# Designing a minibinder around a methionine on a TonB domain

A methionine sits in a loop of this target, just past a pair of prolines, offering a flexible, greasy side chain for a binder to gather around. The target is a TonB C-terminal domain-containing protein from an Acidobacteriota bacterium, and the binder is an 84-residue miniprotein.

Target sequence: MDVLSDTMGVDFGGYLSRVLHDVRLNWYSLIPEVARPPIMKKGKVTIEFAITKNGGVSGMTLVGPSGDISLDRAAWGGITASNPFPPLPTQFPGQYIALRFHFYYNPDTNELQ

Starting binder: MKELLFTTPYFKKEGKTLKLWAFKEGDKIIIYIYEKGKDEPKEREKYEIPADNFEKFKKLVEKLRKEGYLRNEEVDDLLEIYNR

Modelled complex:
């Protein structure tokens, strides 16, 4: 995960851990059969989006398609199913935080390092 | 229909490249160990336990940790997922 906007000195660590957890759980429920045993297709999806101050999702863009629309749709669905996220930290003076998420289907260990 | 609970990335063990999958299907938890093959993955191990027996689940997960299929963090994650 990459943070694409200025955090303005606010610690987002706990907030972003919650966001990642929620997206992962929703994504797991949507992973298509082609990525599950026995086929276990490999793939990578990269999606950019912003979380607004109220926890709303905006600006979703599929910036890195996998080449398999079923993998792309499941990753996208993991984010939309998580909407709304918790509100941004109240001490954050900005109106949104922009993020880039990478979804790895059946990666090797070195692909995650 | 199988509910995906947990999976690992591929990891190395005794010259093999393996991946663990944990599913809930009805009243059972099923754990697979798949080996990365040249053409297709191969099932190497399969464990089935009742979904409503935490002690059997914990014992299995701890056994898999001891045998090198799971890391400490992954055991903690699995135990948390069961109790959610």
């Amino acid at each position: 995960m990459d943070v694409l906007s200025d955090t303005m000195g606010v610690d987002f660590g706990g907030y972003l851990s919650r966001v990642l957890h929620d997206v992962r759980l929703n994504w797991y429920s949507l992973i298509p059969e082609v990525a599950r045993p026995p086929i276990m297709k490999k793939g990578k999806v990269t999606i950019e989006f912003a979380i607004t101050k109220n926890g709303g999702v905006s600006g979703m863009t599929l910036v890195g398609p996998s080449g398999d629309i079923s993998l792309d749709r499941a990753a996208w669905g993991g984010i939309t199913a998580s909407n709304p996220f918790p509100p941004l930290p109240t001490q954050f003076p900005g109106q949104y935080i922009a993020l880039r998420f990478h979804f790895y289907y059946n990666p090797d260990t070195n692909e995650l390092q | 229909m199988k509910e995906l609970l947990f999976t690992t990335p591929y990891f190395k063990k005794e010259g093999k490249t393996l991946k663990l999958w944990a599913f809930k299907e009805g009243d059972k938890i099923i754990i697979y160990i798949y080996e990365k093959g040249k053409d297709e993955p191969k099932e190497r191990e399969k464990y089935e336990i009742p979904a409503d027996n935490f002690e059997k689940f914990k014992k299995l997960v701890e056994k898999l940790r001891k045998e090198g299929y799971l890391r400490n963090e992954e055991v903690d994650d699995l135990l948390e997922i069961y109790n959610r």

The methionine is the target's M40. The binder's Y10, K19, W21, Y34 and P41 all touch it at the outset, and the site extends to the target's N106–L112 stretch and the helix carrying its Y28. Every structure here is modelled, and every effect comes from comparing computed interfaces, with nothing measured. Replacements are always in the binder, and each mutant is built on the best design so far and compared with it.

## The binder's first loop and the sheet around it

P9D/K19T/E40G is predicted to be strongly deleterious. The mutant has no reliable docked structure, so its new contacts are unknown. Originally, the binder's P9 rests on the target's L112 and its K19 lies against the target's M40 and N106, while E40 has no steady partner. Both contacting side chains give way to short polar ones, which may cover those surfaces poorly.

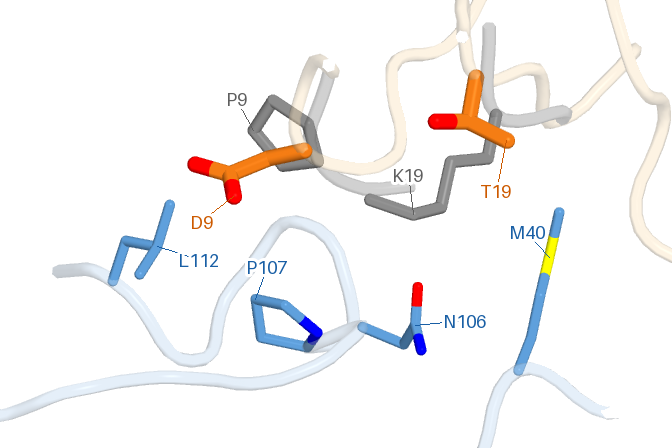
P9D and K19T near the target's M40, N106, P107 and L112, with old side chains in gray, new ones in orange and target residues in blue. Only one of the repeated predictions is pictured each time, with dashes for its possible hydrogen bonds; the text counts only contacts that most of the models share.

P9N/Y10W/Y34H brings a large predicted loss, again without a trustworthy pose. Besides removing the proline, it alters two tyrosines that flank the target's M40. Binder Y10 also makes a backbone hydrogen bond with the target's P107, and Y34 covers the target's P37 and P38. A bulkier ring on one side and a smaller, more polar one on the other could both disturb the fit.

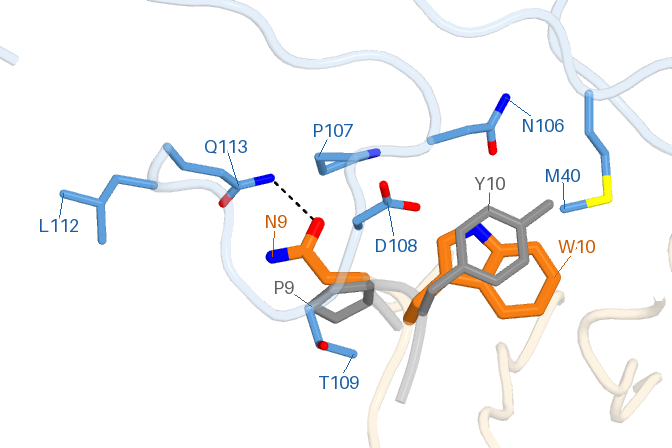
Y10W and P9N beside the target's M40, N106–T109, L112 and Q113.

L4I/K19E ranks far worse, and the model cannot place it with confidence. The binder's L4 had leaned on the target's Y28, and isoleucine branches closer to the backbone. Glutamate reverses the charge at binder position 19, next to the target's M40 and N106. Either change could be responsible.

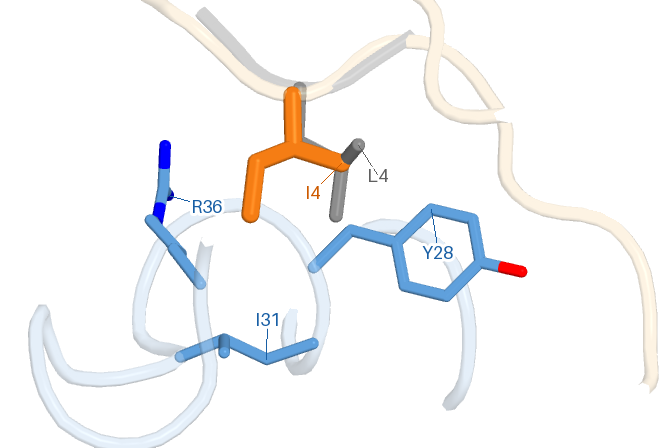
L4I, laid onto the earlier design's pose, with the target's Y28, I31 and R36.

K2L/T7A is predicted to weaken binding sharply, leaving no dependable complex. In the starting design, binder K2 has a backbone hydrogen bond to the target's R36, and T7 only grazes the target's Y28. These modest contacts do not explain so large an effect.

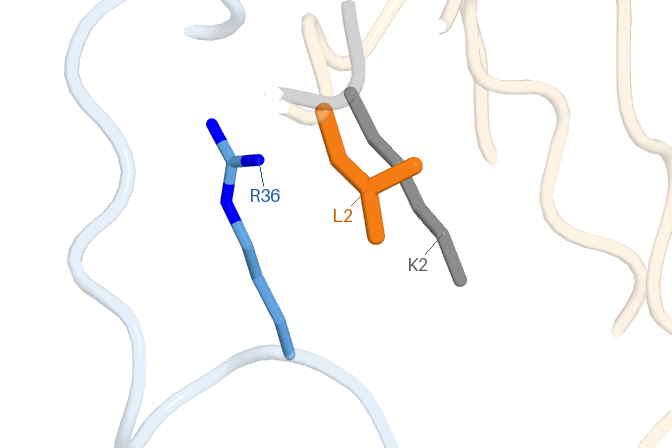
K2L next to the target's R36.

For K2Q/Y10M/K36F, predicted affinity is much lower and the docking is uncertain. Methionine trades the flat ring at binder position 10 for a flexible chain. Phenylalanine at 36 removes a lysine that sits close to the target's like-charged K42, but also forfeits its salt bridge to the target's D108. The part played by K2Q cannot be separated out.

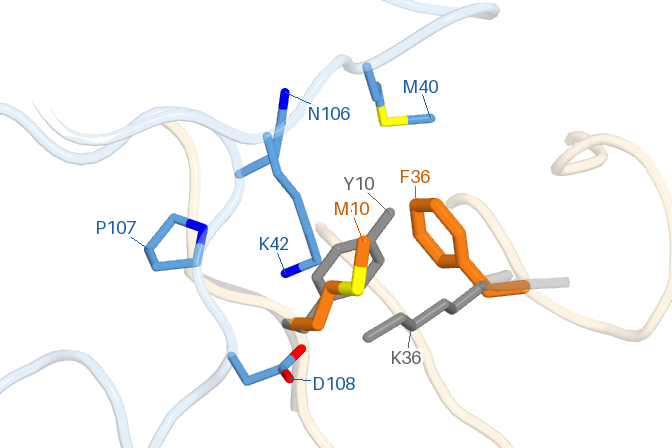
Y10M and K36F among the target's M40, K42 and N106–D108.

L5W/F23I/K36N is another heavy predicted loss with no credible pose. Asparagine cannot keep the salt bridge to the target's D108, and isoleucine removes the ring that binder F23 laid over the target's R36 and P37. Meanwhile, a bulky tryptophan arrives where L5 scarcely reached the target's Y28.

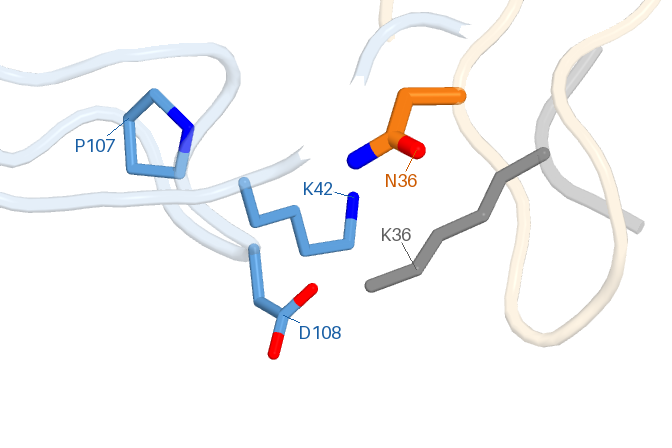
K36N with the target's K42, P107 and D108.

T7A/K19I/Y34L ranks far below the starting design and finds no convincing placement. Binder T7 had little contact to lose, but K19 and Y34 both border the target's M40. Aromatic faces stack well against prolines, so leucine may be a poor substitute for Y34 over the target's P37 and P38. This mutant cannot judge K19I on its own.

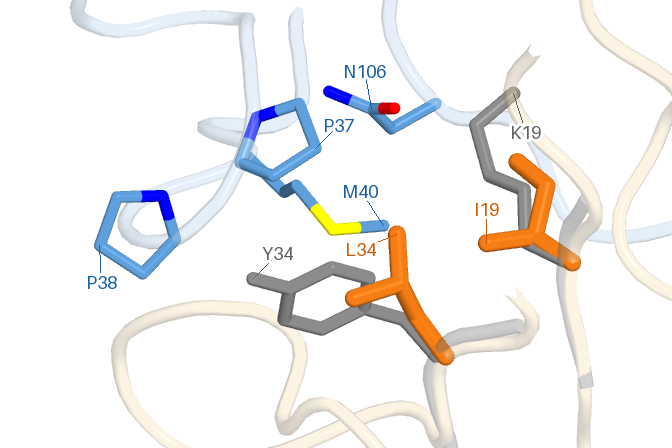
Y34L and K19I, laid onto the earlier design's pose, with the target's P37, P38, M40 and N106.

Y10V/F23W is predicted to be highly deleterious, and its binding mode is unresolved. Valine is probably too short to span the target's M40, N106 and D108 as the tyrosine does. Tryptophan stays aromatic at binder position 23 but needs more room beside the target's R36 and P37.

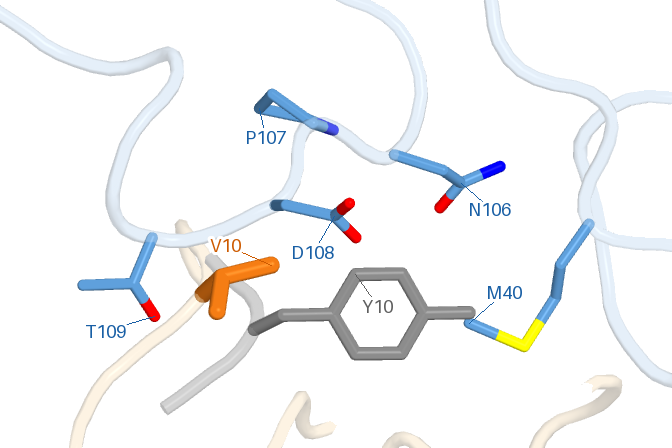
Y10V facing the target's M40 and N106–T109.

P9D/V75I ranks worse, so the starting design remains the best so far. Where the proline packed against the target's L112, aspartate hardly touches it, and the binder's K19 slips off the target's N106. Binder position 75 has no steady target contact either way. The likelier cause is a charged group replacing a rigid, nonpolar ring beside leucine.

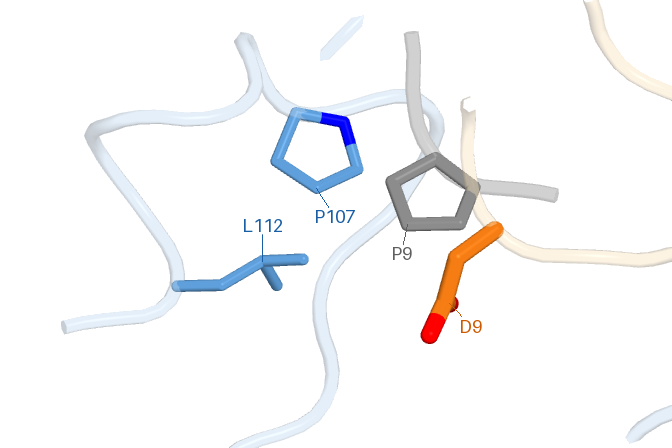
P9D near the target's P107 and L112.

## The first strand, the helices and the rim of the sheet

F6Y/F23Y/P41S is predicted to be beneficial and becomes the best design so far. Binder F6 only brushed the target's Y28, whereas Y6 packs against both L25 and Y28. The other two positions loosen: Y23 just skims the target's R36 and P37, and S41 lightly touches its P38 and M40.

Elsewhere, binder L4 reaches the target's R36, and E80 packs against and hydrogen-bonds to the target's H21. Binder K2 loses its hydrogen bond, P9 leaves the target's L112, and K19 leaves the target's N106. The binder may be settling toward the target's helix, though no single replacement can take the credit.

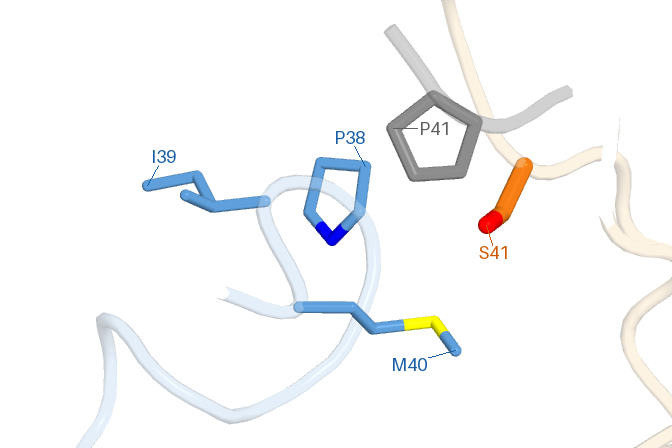
P41S alongside the target's P38, I39 and M40.

L4E/T17Y/R84L gives a steep predicted loss and no reliable pose. In the best design so far, binder L4 packs against the target's I31 and R36, T17 grazes its T109, and R84 lies on its L25. Glutamate might pair with the arginine, but placing a charge beside isoleucine is probably costly. The other two replacements may contribute as well.

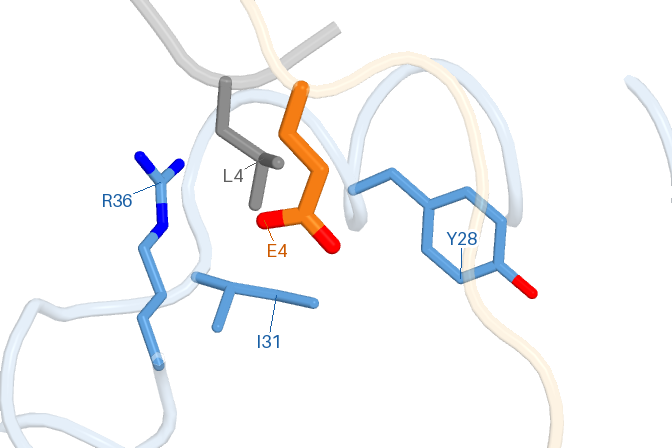
L4E with the target's Y28, I31 and R36.

L5M/V61L is predicted to strengthen binding, and both replacements are carried forward. Binder M5 makes only glancing contact with the target's Y28, just as leucine did, and position 61, in the first helix, has no steady target contact before or after. The contacts leave this gain unexplained, although a subtle change in the binder's own packing is possible.

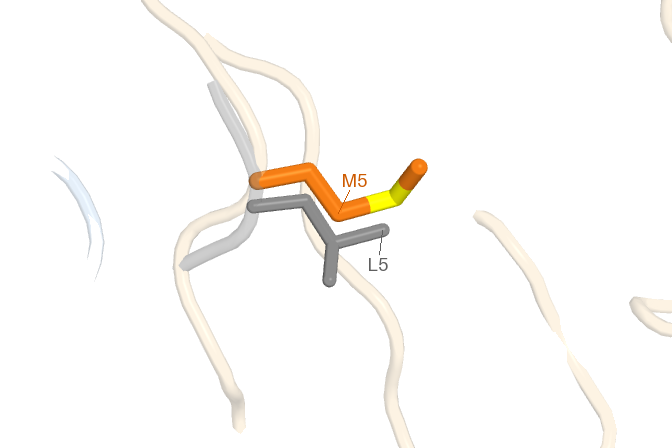
L5M, with no target residue close enough to be drawn.

T7M/W21I/E80N ranks much worse. The binder's W21 spans the target's R36, P37 and M40, and isoleucine keeps only the latter two. N80 gives up the glutamate's hold on the target's H21. M7 brushes the target's Y28, I31, A35 and N106, where threonine had packed on Y28, and binder Y6 leaves the target's L25.

There are additions too: binder Y10 and K19 hydrogen-bond to the target's P107 and N106, respectively, and Y34 meets its M40. These apparently fail to offset the lost contacts.

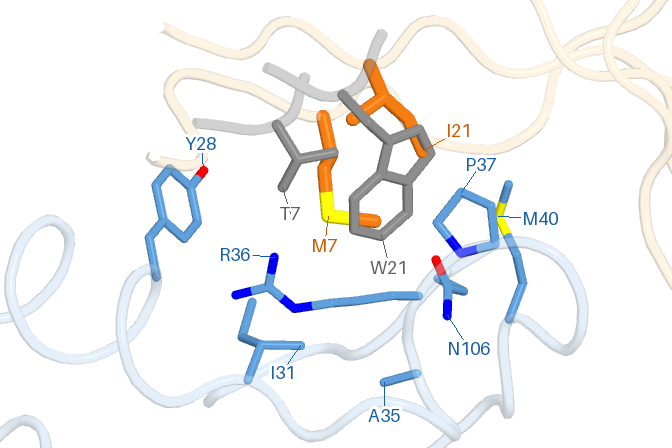
W21I and T7M with the target's Y28, I31, A35–P37, M40 and N106.

## Between the target's M40 and its C-terminal stretch

Y10F/K19I/R84T is a predicted gain and takes over as the best design so far. Binder Y10 had packed on the target's M40, N106 and P107. Without the hydroxyl, F10 packs against M40, K42 and N106, and its backbone hydrogen-bonds with the target's P107 and T109. Binder I19 touches the target's M40 and N106, where lysine reached only M40, and position 84 moves from the target's L25 to H21.

Binder P9 also gains the target's P107 and T109, and Y34 gains its M40, while L4 lets go of the target's I31 and R36 and Y6 of its L25. More nonpolar surroundings may suit the methionine and let the binder's loop seat closer. Still, K19I also appeared in the much poorer T7A/K19I/Y34L, so the credit belongs to the combination.

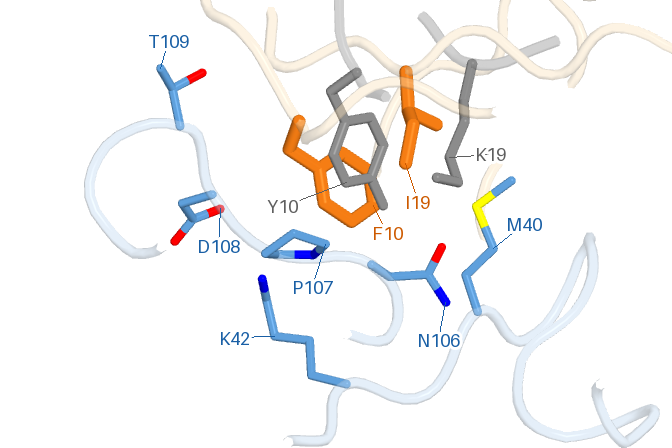
Y10F and K19I against the target's M40, K42 and N106–T109.

L4I/F10L/E40V is predicted to weaken binding greatly, and no confident complex emerges. Leucine preserves the hydrophobicity of binder F10 but lacks its broad face, which may matter between the target's M40 and N106. The mutant also changes L4, on the target's Y28, and E40, which by now rests against the target's P38.

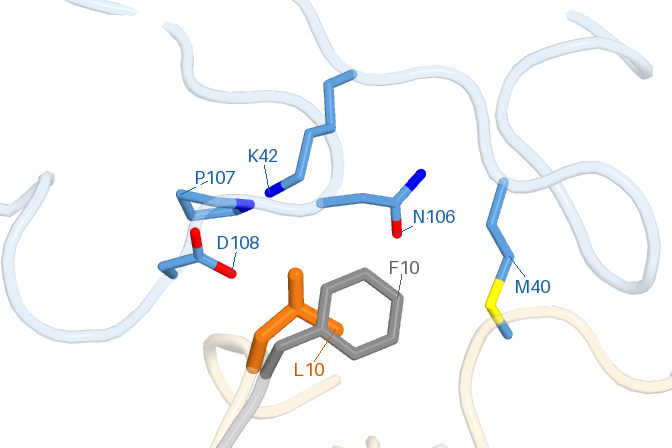
F10L, laid onto the earlier design's pose, with the target's M40, K42 and N106–D108.

With L4M/Y34F, predicted affinity is far lower. Yet binder M4 retains the target's Y28 and adds I31, and F34 covers the target's P37 and M40 as tyrosine did. The only contact lost is between binder P9 and the target's T109, which hardly accounts for the drop. Even conservative replacements can be costly here.

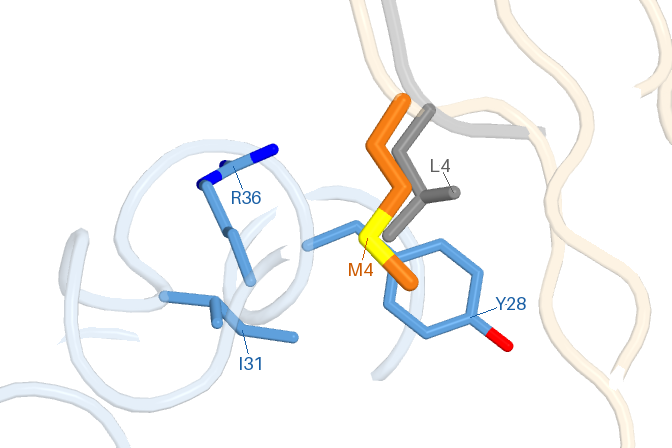
L4M beside the target's Y28, I31 and R36.

P9D/E43L is predicted to be severely deleterious. Binder D9 keeps the proline's contacts with the target's P107, T109 and L112 and adds D108, bringing like charges together. Binder I19 loses the target's N106, while position 43 stays without a steady partner. Every mutant containing P9D has ranked worse, which suggests that the proline's rigidity and lack of charge suit this loop.

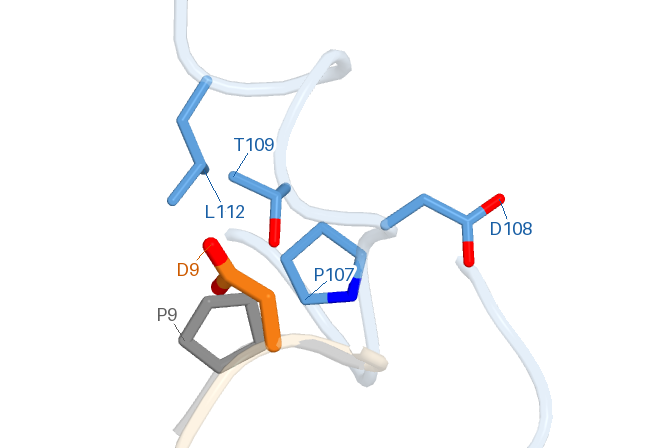
P9D among the target's P107, D108, T109 and L112.

T7F/F10T/S41M ranks far worse and cannot be docked reliably. Threonine offers little of the surface that binder F10 presents to the target's M40, K42 and N106. Binder S41, which now makes a backbone hydrogen bond with the target's P38 and packs on M40, becomes much larger, as does T7 near the target's Y28. Lost packing and crowding are both plausible.

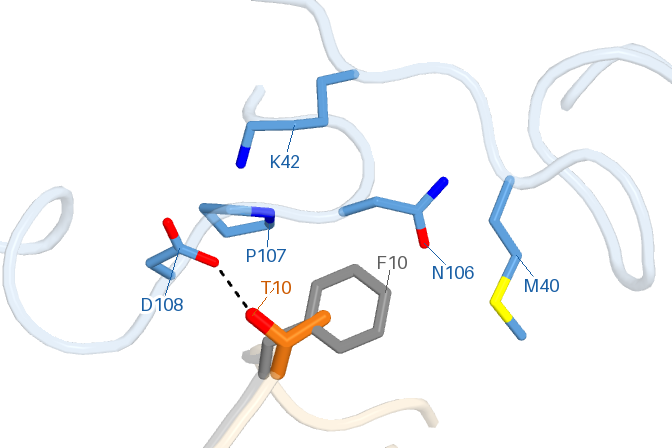
F10T with the target's M40, K42 and N106–D108.

F10W/E40H/S41E produces a large predicted loss. Binder W10 preserves the backbone hydrogen bonds and adds a bond to the backbone of the target's N106, but no longer packs on K42. H40 loses the target's P38, and E41 keeps the target's M40 while dropping the backbone bond to P38. Binder E80 picks up the target's H21. The loosened grip on P38 may outweigh these additions, though tryptophan could share the blame.

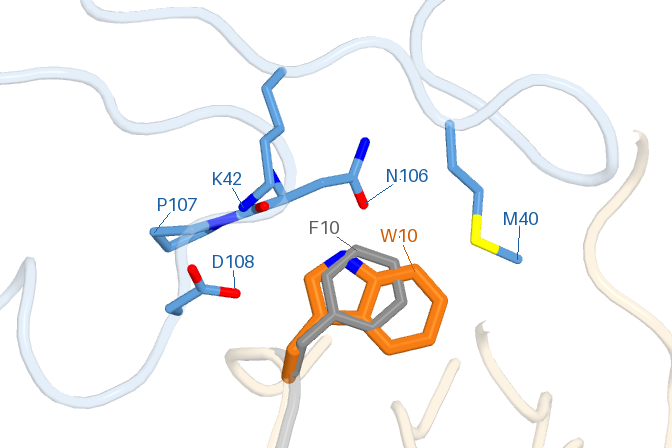
F10W beside the target's M40, K42 and N106–D108.

## The interface as a whole

The best design overall carries L5M/F6Y/Y10F/K19I/F23Y/P41S/V61L/R84T. It ranks far better than the start, and its predicted interface is confident.

Final binder: MKELMYTTPFFKKEGKTLILWAYKEGDKIIIYIYEKGKDESKEREKYEIPADNFEKFKKLLEKLRKEGYLRNEEVDDLLEIYNT

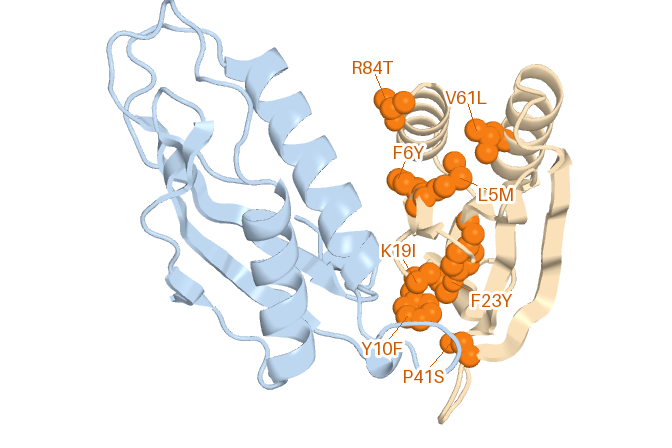
The final complex, with the target in pale blue, the binder in pale orange and side chains that differ from the start as orange spheres.

The predictions favor a largely nonpolar collar around the target's M40, built from the binder's F10, I19, W21 and Y34. Phenylalanine at 10 goes with backbone hydrogen bonds to the target's P107 and T109, while W21 and Y34 extend aromatic surface over the target's P37. Beside them, the favored design has proline at 9 against the target's P107, T109 and L112, and a small serine at 41 whose backbone pairs with the target's P38, next to binder E40. Along the target's helix, binder L4 covers Y28, I81 meets R24 and T84 meets H21.

The predictions disfavor mutants with aspartate or asparagine at binder position 9, a non-aromatic residue or tryptophan at 10, long side chains at 41, or substitutes for L4, W21 and Y34. Mutants lacking K36 also fare badly, although its salt bridge is absent from the final model. Since every replacement came with others, these preferences are inferred from combinations, and they favor preserving the shapes that fit around the methionine over simply adding bulk or contacts.